# Nanobody mutations at a sigma-70 region 4 interface

Target, the RNA polymerase sigma-70 region 4 domain-containing protein from Clostridium beijerinckii: MDYKDIFEQTKKDLKEFKTIIARLKTSKLTLEKDIFLSDEERNLLERKIKSDEIKLEKIKAALEFLDDTNLKIITSIFFERVTNKDMAAQLNVSKEFINRHKRESTERIADIMYGHLVGSNLNSSYLQD

Starting nanobody, numbered sequentially: QVQLQESGGGLVQPGGSLRLSCAASGFRFSWFIMSWVRQAPGEGREWVSYISPDGSNTYYARSVKGRFTIARDNVKNTLYLLMDSLKSDDTAVYYCARILFKDPDNDLLHHWGQGTQVTVSS

In silico complex, binder last:
């Protein structure tokens, strides 16, 4: 994967955050309540649950590195689907301010979550900070 | 860094009242949902109440509705819980929490203080 790939994957993960939470809940309920699961179906579901749990923990860990401004912007735009225009109005800042902070924060989250898949090919903008 | 410091707990008789406070610093208090969460001995955490960033909307667990009142002062960066008609079941450590988004089944992405003990005993 290159840097562009991890950036786009990160945007997808952030947009799907609430869906992943809901899927995790229903998967756990199925594992606990469906007495007709085969051993193979159970094993596949358990791996799926673990994968979803790992993704949520990675997003949570990455968000802990954001300051309050970036945390508010990321969670409002991606989790609550606030538009960039509405976010700019709420914080009394320009749309450029919102776009820049969103992009930079998403890049930081992408590096934390997926930077190991790119290895030593991290772009210089991340390293300059 | 986020800092939340609870106070105002203590020992009280059934039917009594307490006021909890939470001093917040290290973040823009007025931007976030704030919450009270409690944990009784040997139990999991139970959310108690939420309050919207501007204080205009409040939400309560069924077990405390009508007896507890959540409030915030965005000038003093302080969260309050006014507890009336206390019962033995209210005995717990009460935590102030900053919530990133409201989901009663998801306790990811929020910070807690150290807690303050409330004990209701006859």
């Amino acid at each position: 994967m290159d840097y562009k790939d991890i950036f786009e994957q990160t945007k997808k993960d952030l947009k799907e955050f609430k869906t992943i939470i809901a899927r995790l809940k229903t998967s756990k309920l199925t594992l606990e309540k469906d007495i007709f699961l085969s051993d193979e179906e159970r094993n596949l579901l358990e791996r799926k649950i673990k994968s979803d749990e790992i993704k949520l923990e990675k997003i949570k860990a990455a968000l802990e590195f954001l300051d309050d401004t970036n945390l508010k912007i990321i969670t409002s735009i991606f989790f609550e689907r606030v538009t960039n225009k509405d976010m700019a109005a709420q914080l009394n800042v320009s749309k450029e301010f919102i776009n820049r902070h969103k992009r930079e924060s998403t890049e930081r989250i992408a590096d934390i979550m997926y930077g190991h898949l790119v290895g030593s090919n991290l772009n210089s903008s991340y390293l300059q900070d | 860094q986020v800092q939340l410091q609870e106070s105002g707990g203590g020992l009280v008789q059934p039917g009594g009242s307490l006021r909890l406070s939470c001093a917040a610093s290290g973040f823009r208090f007025s931007w976030f949902i704030m919450s009270w969460v409690r944990q009784a001995p040997g139990e999991g955490r139970e959310w108690v109440s939420y309050i919207s960033p501007d204080g205009s909307n409040t939400y309560y667990a069924r077990s405390v509705k009508g007896r507890f009142t959540i409030a915030r002062d965005n000038v003093k960066n302080t969260l309050y819980l006014l507890m009336d008609s206390l019962k033995s079941d209210d005995t717990a450590v009460y935590y102030c929490a900053r919530i990133l988004f409201k989901d009663p089944d998801n306790d990811l992405l929020h910070h807690w203080g150290q807690g303050t003990q409330v004990t209701v005993s006859s």

All structures and binding effects below were computed, not measured.

## CDR1 and CDR3 against the target helices

With p.Trp31Tyr in CDR1 and p.His110Lys in CDR3, the nanobody was predicted to bind more tightly, and this mutant became the working design. The smaller aromatic ring still lay against target Asp68, Lys72 and Leu91, though it missed Thr69 in this model, and the backbone hydrogen bond to Lys72 survived. Neither residue at binder position 110 made a stable contact. Elsewhere, binder Arg28, Leu100 and Phe101 picked up target Asp68, Thr75 and Lys18, respectively, suggesting a closer overall fit.

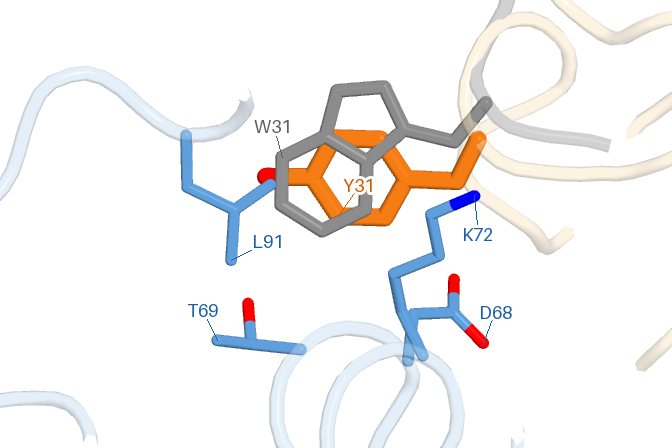
Close-up of p.Trp31Tyr, with the old side chain gray, the new one orange, and target Asp68, Thr69, Lys72 and Leu91 blue. The close-ups each come from a single predicted structure, whose polar contacts are dashed; the discussion ignores those that don't recur across predictions.

The pair p.Phe32Gln and p.Asn106His seemed to hurt predicted binding badly and was dropped. Binder Phe32 in CDR1 had rested on target Asp68 and Leu71, and Asn106 in CDR3 on target Ile21. The mutant could not be placed reliably, perhaps because polar glutamine covers a leucine poorly.

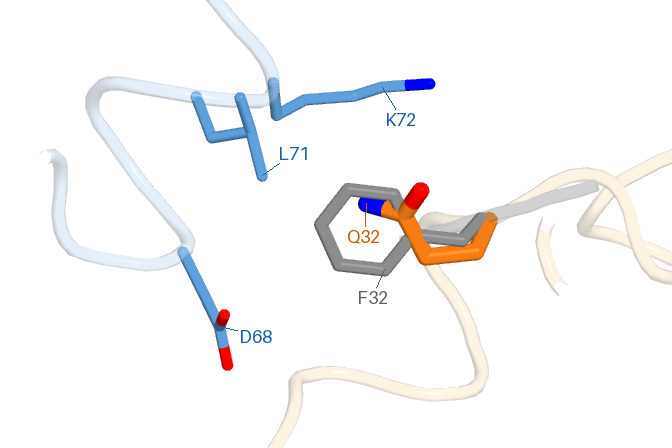
p.Phe32Gln overlaid on the earlier pose, with target Asp68, Leu71 and Lys72.

For p.Lys102Ser with p.Asp103Pro in CDR3, the predicted outcome against the working design was a gain, and both were kept. Ser102 retained the backbone hydrogen bond to target Glu80, while adding a side-chain bond to it and a backbone bond to target Lys18. Pro103 gave up the aspartate's salt bridge to target Lys25. The new bonds, and possibly a stiffer loop, may have outweighed that cost.

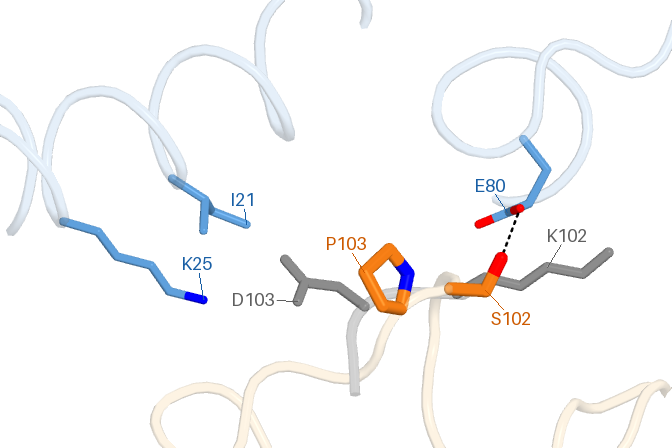
p.Lys102Ser and p.Asp103Pro, with target Ile21, Lys25 and Glu80.

## Around binder position 31

Once p.Tyr31Arg and the CDR2 mutation p.Pro53Ala were introduced, modelled binding was far looser, with no dependable pose, and neither was kept. In the working design, Tyr31 had touched target Asp68, Thr69, Lys72 and Leu91, while binder Pro53 only grazed that lysine. Arginine may have been repelled by the lysine's positive charge.

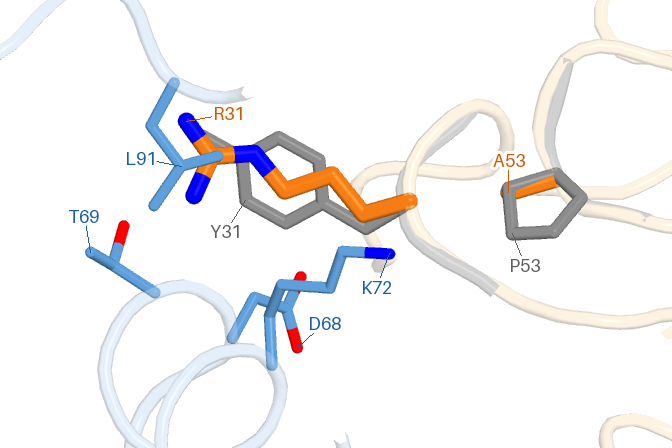
p.Tyr31Arg and p.Pro53Ala overlaid on the earlier pose, with target Asp68, Thr69, Lys72 and Leu91.

In CDR1, p.Phe27Ile with p.Tyr31Thr appeared to damage predicted binding severely and was set aside. No convincing complex emerged. Binder Phe27 had only brushed target Asp68, so a plausible cause was that the short threonine could not span the tyrosine's patch.

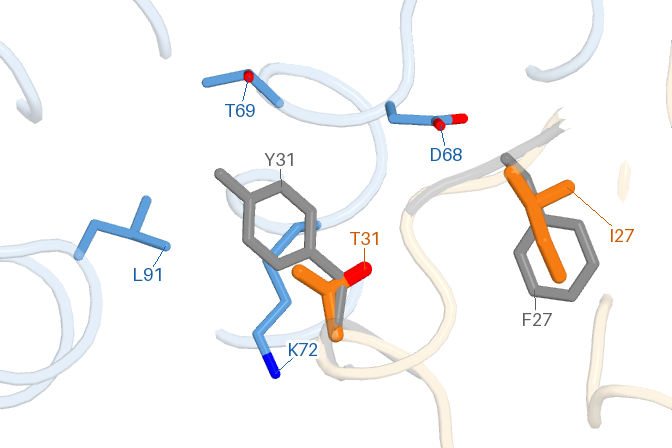
p.Phe27Ile and p.Tyr31Thr overlaid on the earlier pose, with target Asp68, Thr69, Lys72 and Leu91.

## The loop phenylalanines and polar CDR3 residues

The computed result for p.Phe32Asp with p.Ser102Arg was a large loss, leaving the working design unchanged. The pose was uncertain, but aspartate would have put a negative charge beside target Asp68, and arginine removed the hydroxyl that had bonded to target Glu80.

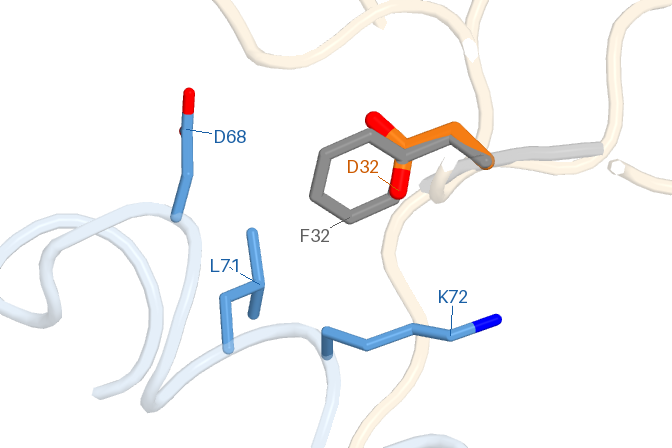
p.Phe32Asp overlaid on the earlier pose, with target Asp68, Leu71 and Lys72.

Carrying p.Phe27Pro and p.Asp105Asn, the nanobody was expected to bind far more loosely, and both were discarded. It found no settled position. Neutral asparagine could not reproduce the salt bridge from binder Asp105 to target Lys25, and proline may have distorted CDR1.

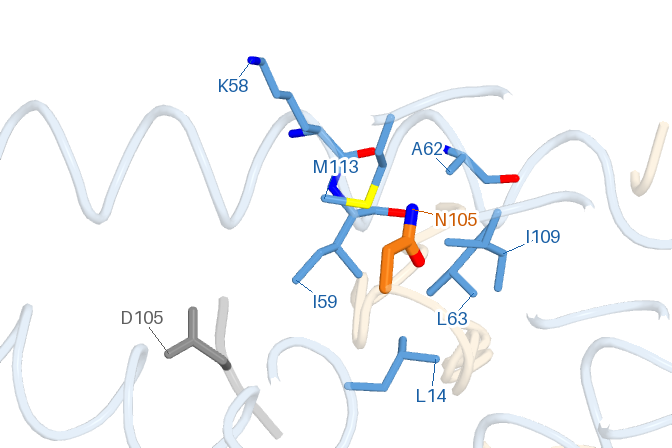
p.Asp105Asn overlaid on the earlier pose, with target residues including Lys58, Ile59, Ala62 and Leu63.

Together, p.Phe32Arg and p.Phe101Leu looked very harmful to modelled binding and were not retained. Binder Phe101 had sat among target Phe17, Lys18, Ile21 and Phe79, a mostly hydrophobic patch. Leucine may have underfilled it, or arginine may have suited target Leu71 poorly, but no trustworthy pose was available to distinguish these explanations.

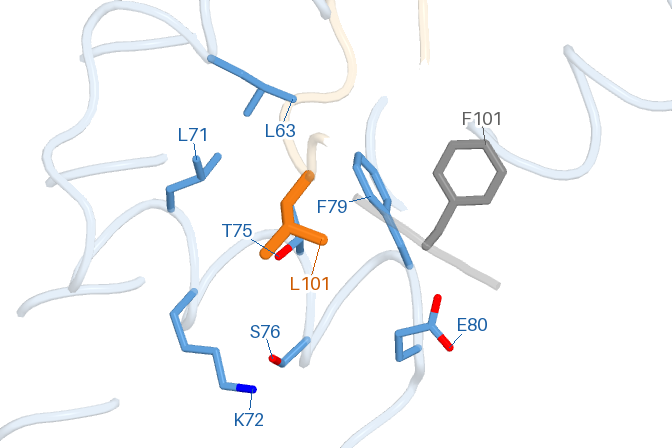
p.Phe101Leu overlaid on the earlier pose, with target residues including Leu71, Thr75, Phe79 and Glu80.

Relative to the working design, p.Phe32Leu with p.Asp105Glu gave a large predicted loss and was rejected. These mutations preserved hydrophobicity near target Leu71 and negative charge near target Lys25, yet the binding geometry became uncertain. Ring shape, the length of the acidic side chain, or both may have mattered.

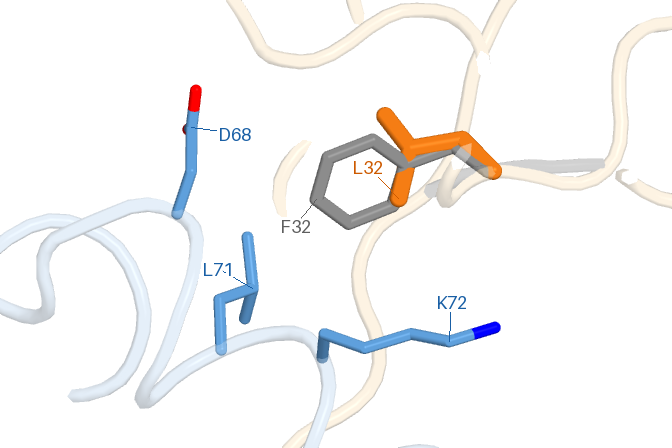
p.Phe32Leu overlaid on the earlier pose, with target Asp68, Leu71 and Lys72.

With p.Phe101Asn and p.Lys110Arg in place, predicted binding was much weaker and the placement unclear, so the working design stood. Binder Lys110 had scarcely reached target Glu64. The likelier cause was therefore the small polar amide replacing a ring against target Phe17, Ile21 and Phe79.

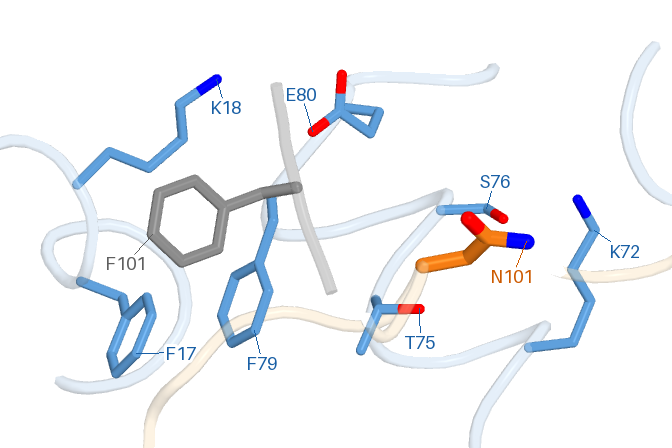
p.Phe101Asn overlaid on the earlier pose, with target residues including Phe17, Lys18 and Phe79.

Combining p.Phe32Lys with p.Asp105Gln seemed to weaken computed binding greatly, and neither went forward. No reliable pose resulted. The mutant lacked both the ring against target Asp68 and Leu71 and the charge paired with target Lys25, and either absence could have been responsible.

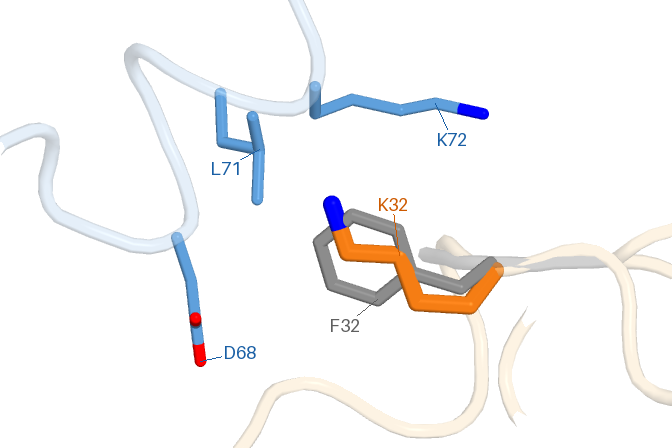
p.Phe32Lys overlaid on the earlier pose, with target Asp68, Leu71 and Lys72.

## Around target Lys72, Asp68 and Lys60

The modelled outcome for p.Tyr31Leu with p.Pro53Gln was a large loss against the working design, which stayed as it was. Binder Leu31 kept the backbone bond to target Lys72 and the contact with Asp68, but no longer packed against Thr69, Lys72 or Leu91. Binder Gln53, like the proline, only skimmed target Lys72. Although binder Phe101 gained a contact with target Glu80, the reduced coverage suggested that position 31 benefited from a broad ring.

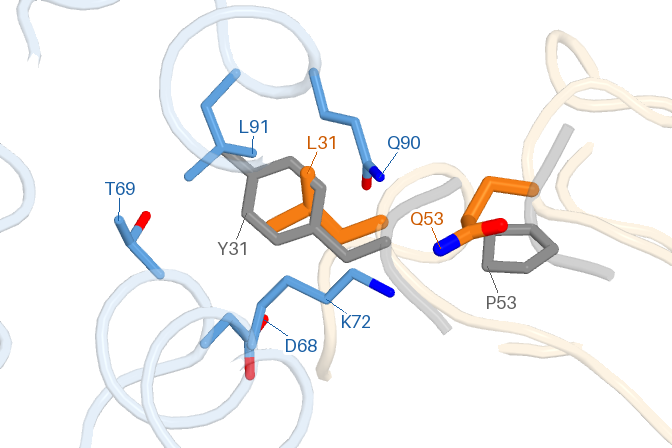
p.Tyr31Leu and p.Pro53Gln, with target Asp68, Thr69, Lys72, Gln90 and Leu91.

After p.Arg98Ser and p.Leu108Arg were made in CDR3, the nanobody was predicted to bind far more loosely, and both were abandoned. Binder Arg98 had formed a salt bridge with target Asp68, while binder Leu108 had leaned on target Phe17, Ile21 and Lys60. The mutant had no well-defined pose, possibly from losing the bridge or bringing a positive charge toward that lysine.

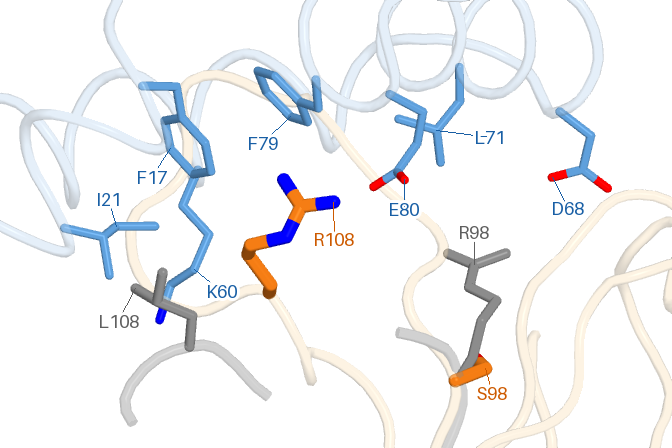
p.Arg98Ser and p.Leu108Arg overlaid on the earlier pose, with target residues including Phe17, Ile21, Lys60 and Asp68.

The mutations p.Arg28Thr in CDR1 and p.Leu108Phe in CDR3 seemed to help predicted binding and joined the working design. Thr28 preserved the packing and backbone bond to target Asp68 and added a side-chain hydrogen bond to it. Binder Phe108 met target Phe17 and Lys60 but no longer Ile21. Binder Asp107 gained a backbone bond to target Lys60, while binder Leu100 left target Thr75. The added bonds, aromatic packing or both could explain the gain.

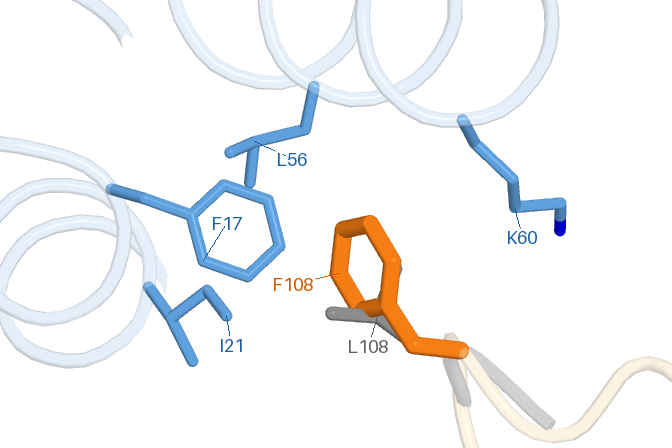
p.Leu108Phe, with target Phe17, Ile21, Leu56 and Lys60.

Against this working design, p.Tyr31Phe with p.Phe32Tyr came out as a large computed loss and was dropped. Binder Phe31 matched the tyrosine's contacts, and Tyr32 kept its packing while adding hydrogen bonds to target Asp68. However, binder Thr28 stopped packing against that aspartate, and binder Asp107 lost its bond to target Lys60. These contacts did not readily explain so large a decline.

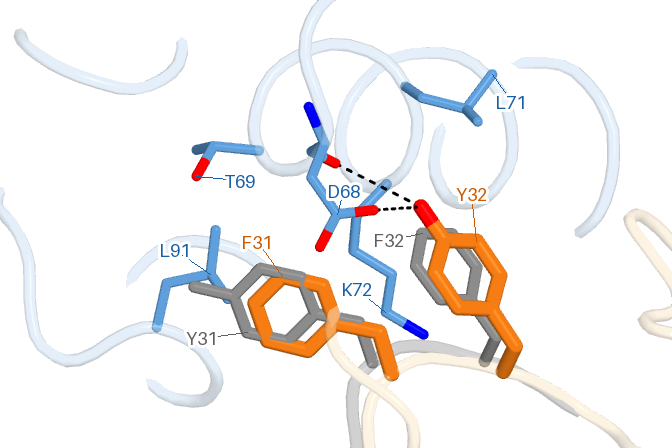
p.Tyr31Phe and p.Phe32Tyr, with target Asp68, Thr69, Leu71, Lys72 and Leu91.

With p.Asp105Leu and p.Asp107Glu in CDR3, expected binding was much looser, and neither was kept. Leucine reduced the salt bridge with target Lys25 to a glancing contact. Binder Glu107 lost the backbone bond to target Lys60, only grazing it and target Ile21. Losing both polar links probably loosened the loop's hold.

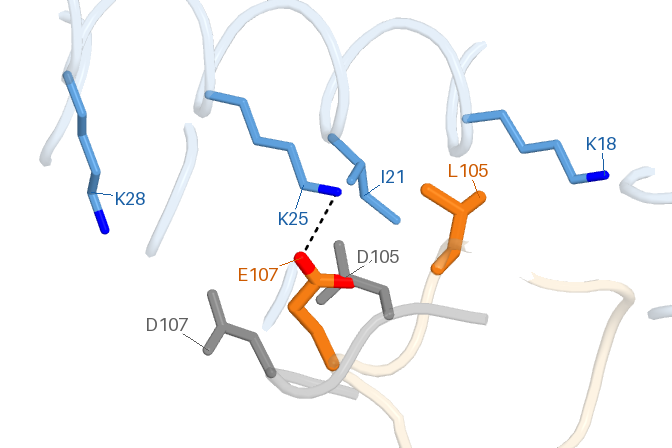
p.Asp105Leu and p.Asp107Glu, with target Lys18, Ile21, Lys25 and Lys28.

## The whole interface

The best design combined p.Arg28Thr, p.Trp31Tyr, p.Lys102Ser, p.Asp103Pro, p.Leu108Phe and p.His110Lys. Its predicted binding was far better than the starting nanobody's, with moderate confidence in the modelled interface.

Final sequence: QVQLQESGGGLVQPGGSLRLSCAASGFTFSYFIMSWVRQAPGEGREWVSYISPDGSNTYYARSVKGRFTIARDNVKNTLYLLMDSLKSDDTAVYYCARILFSPPDNDFLKHWGQGTQVTVSS

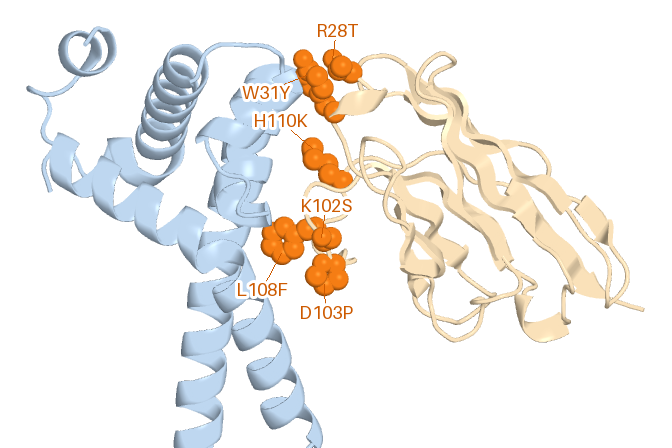
The final complex, with the target pale blue, the binder pale orange and side chains differing from the start as orange spheres.

In CDR1, the predictions favored Thr28 donating a hydrogen bond to target Asp68, and the rings of binder Tyr31 and Phe32 covering target Asp68, Leu71, Lys72 and Leu91. In CDR3, they favored aromatic Phe101 and Phe108 around target Phe17, with binder Leu100 against target Leu71. Polar links completed the interface: binder Ser102 to target Lys18 and Glu80, binder Asp105 to target Lys25, and the backbone of binder Asp107 to target Lys60.

The predictions disfavored mutants with a non-aromatic residue at binder position 31, or any tested replacement of Phe32, Phe101 or Asp105, even a conservative one. They also disfavored removing Arg98 while placing a positive charge at 108. Because mutations always came in pairs, these preferences for individual positions remained inferences.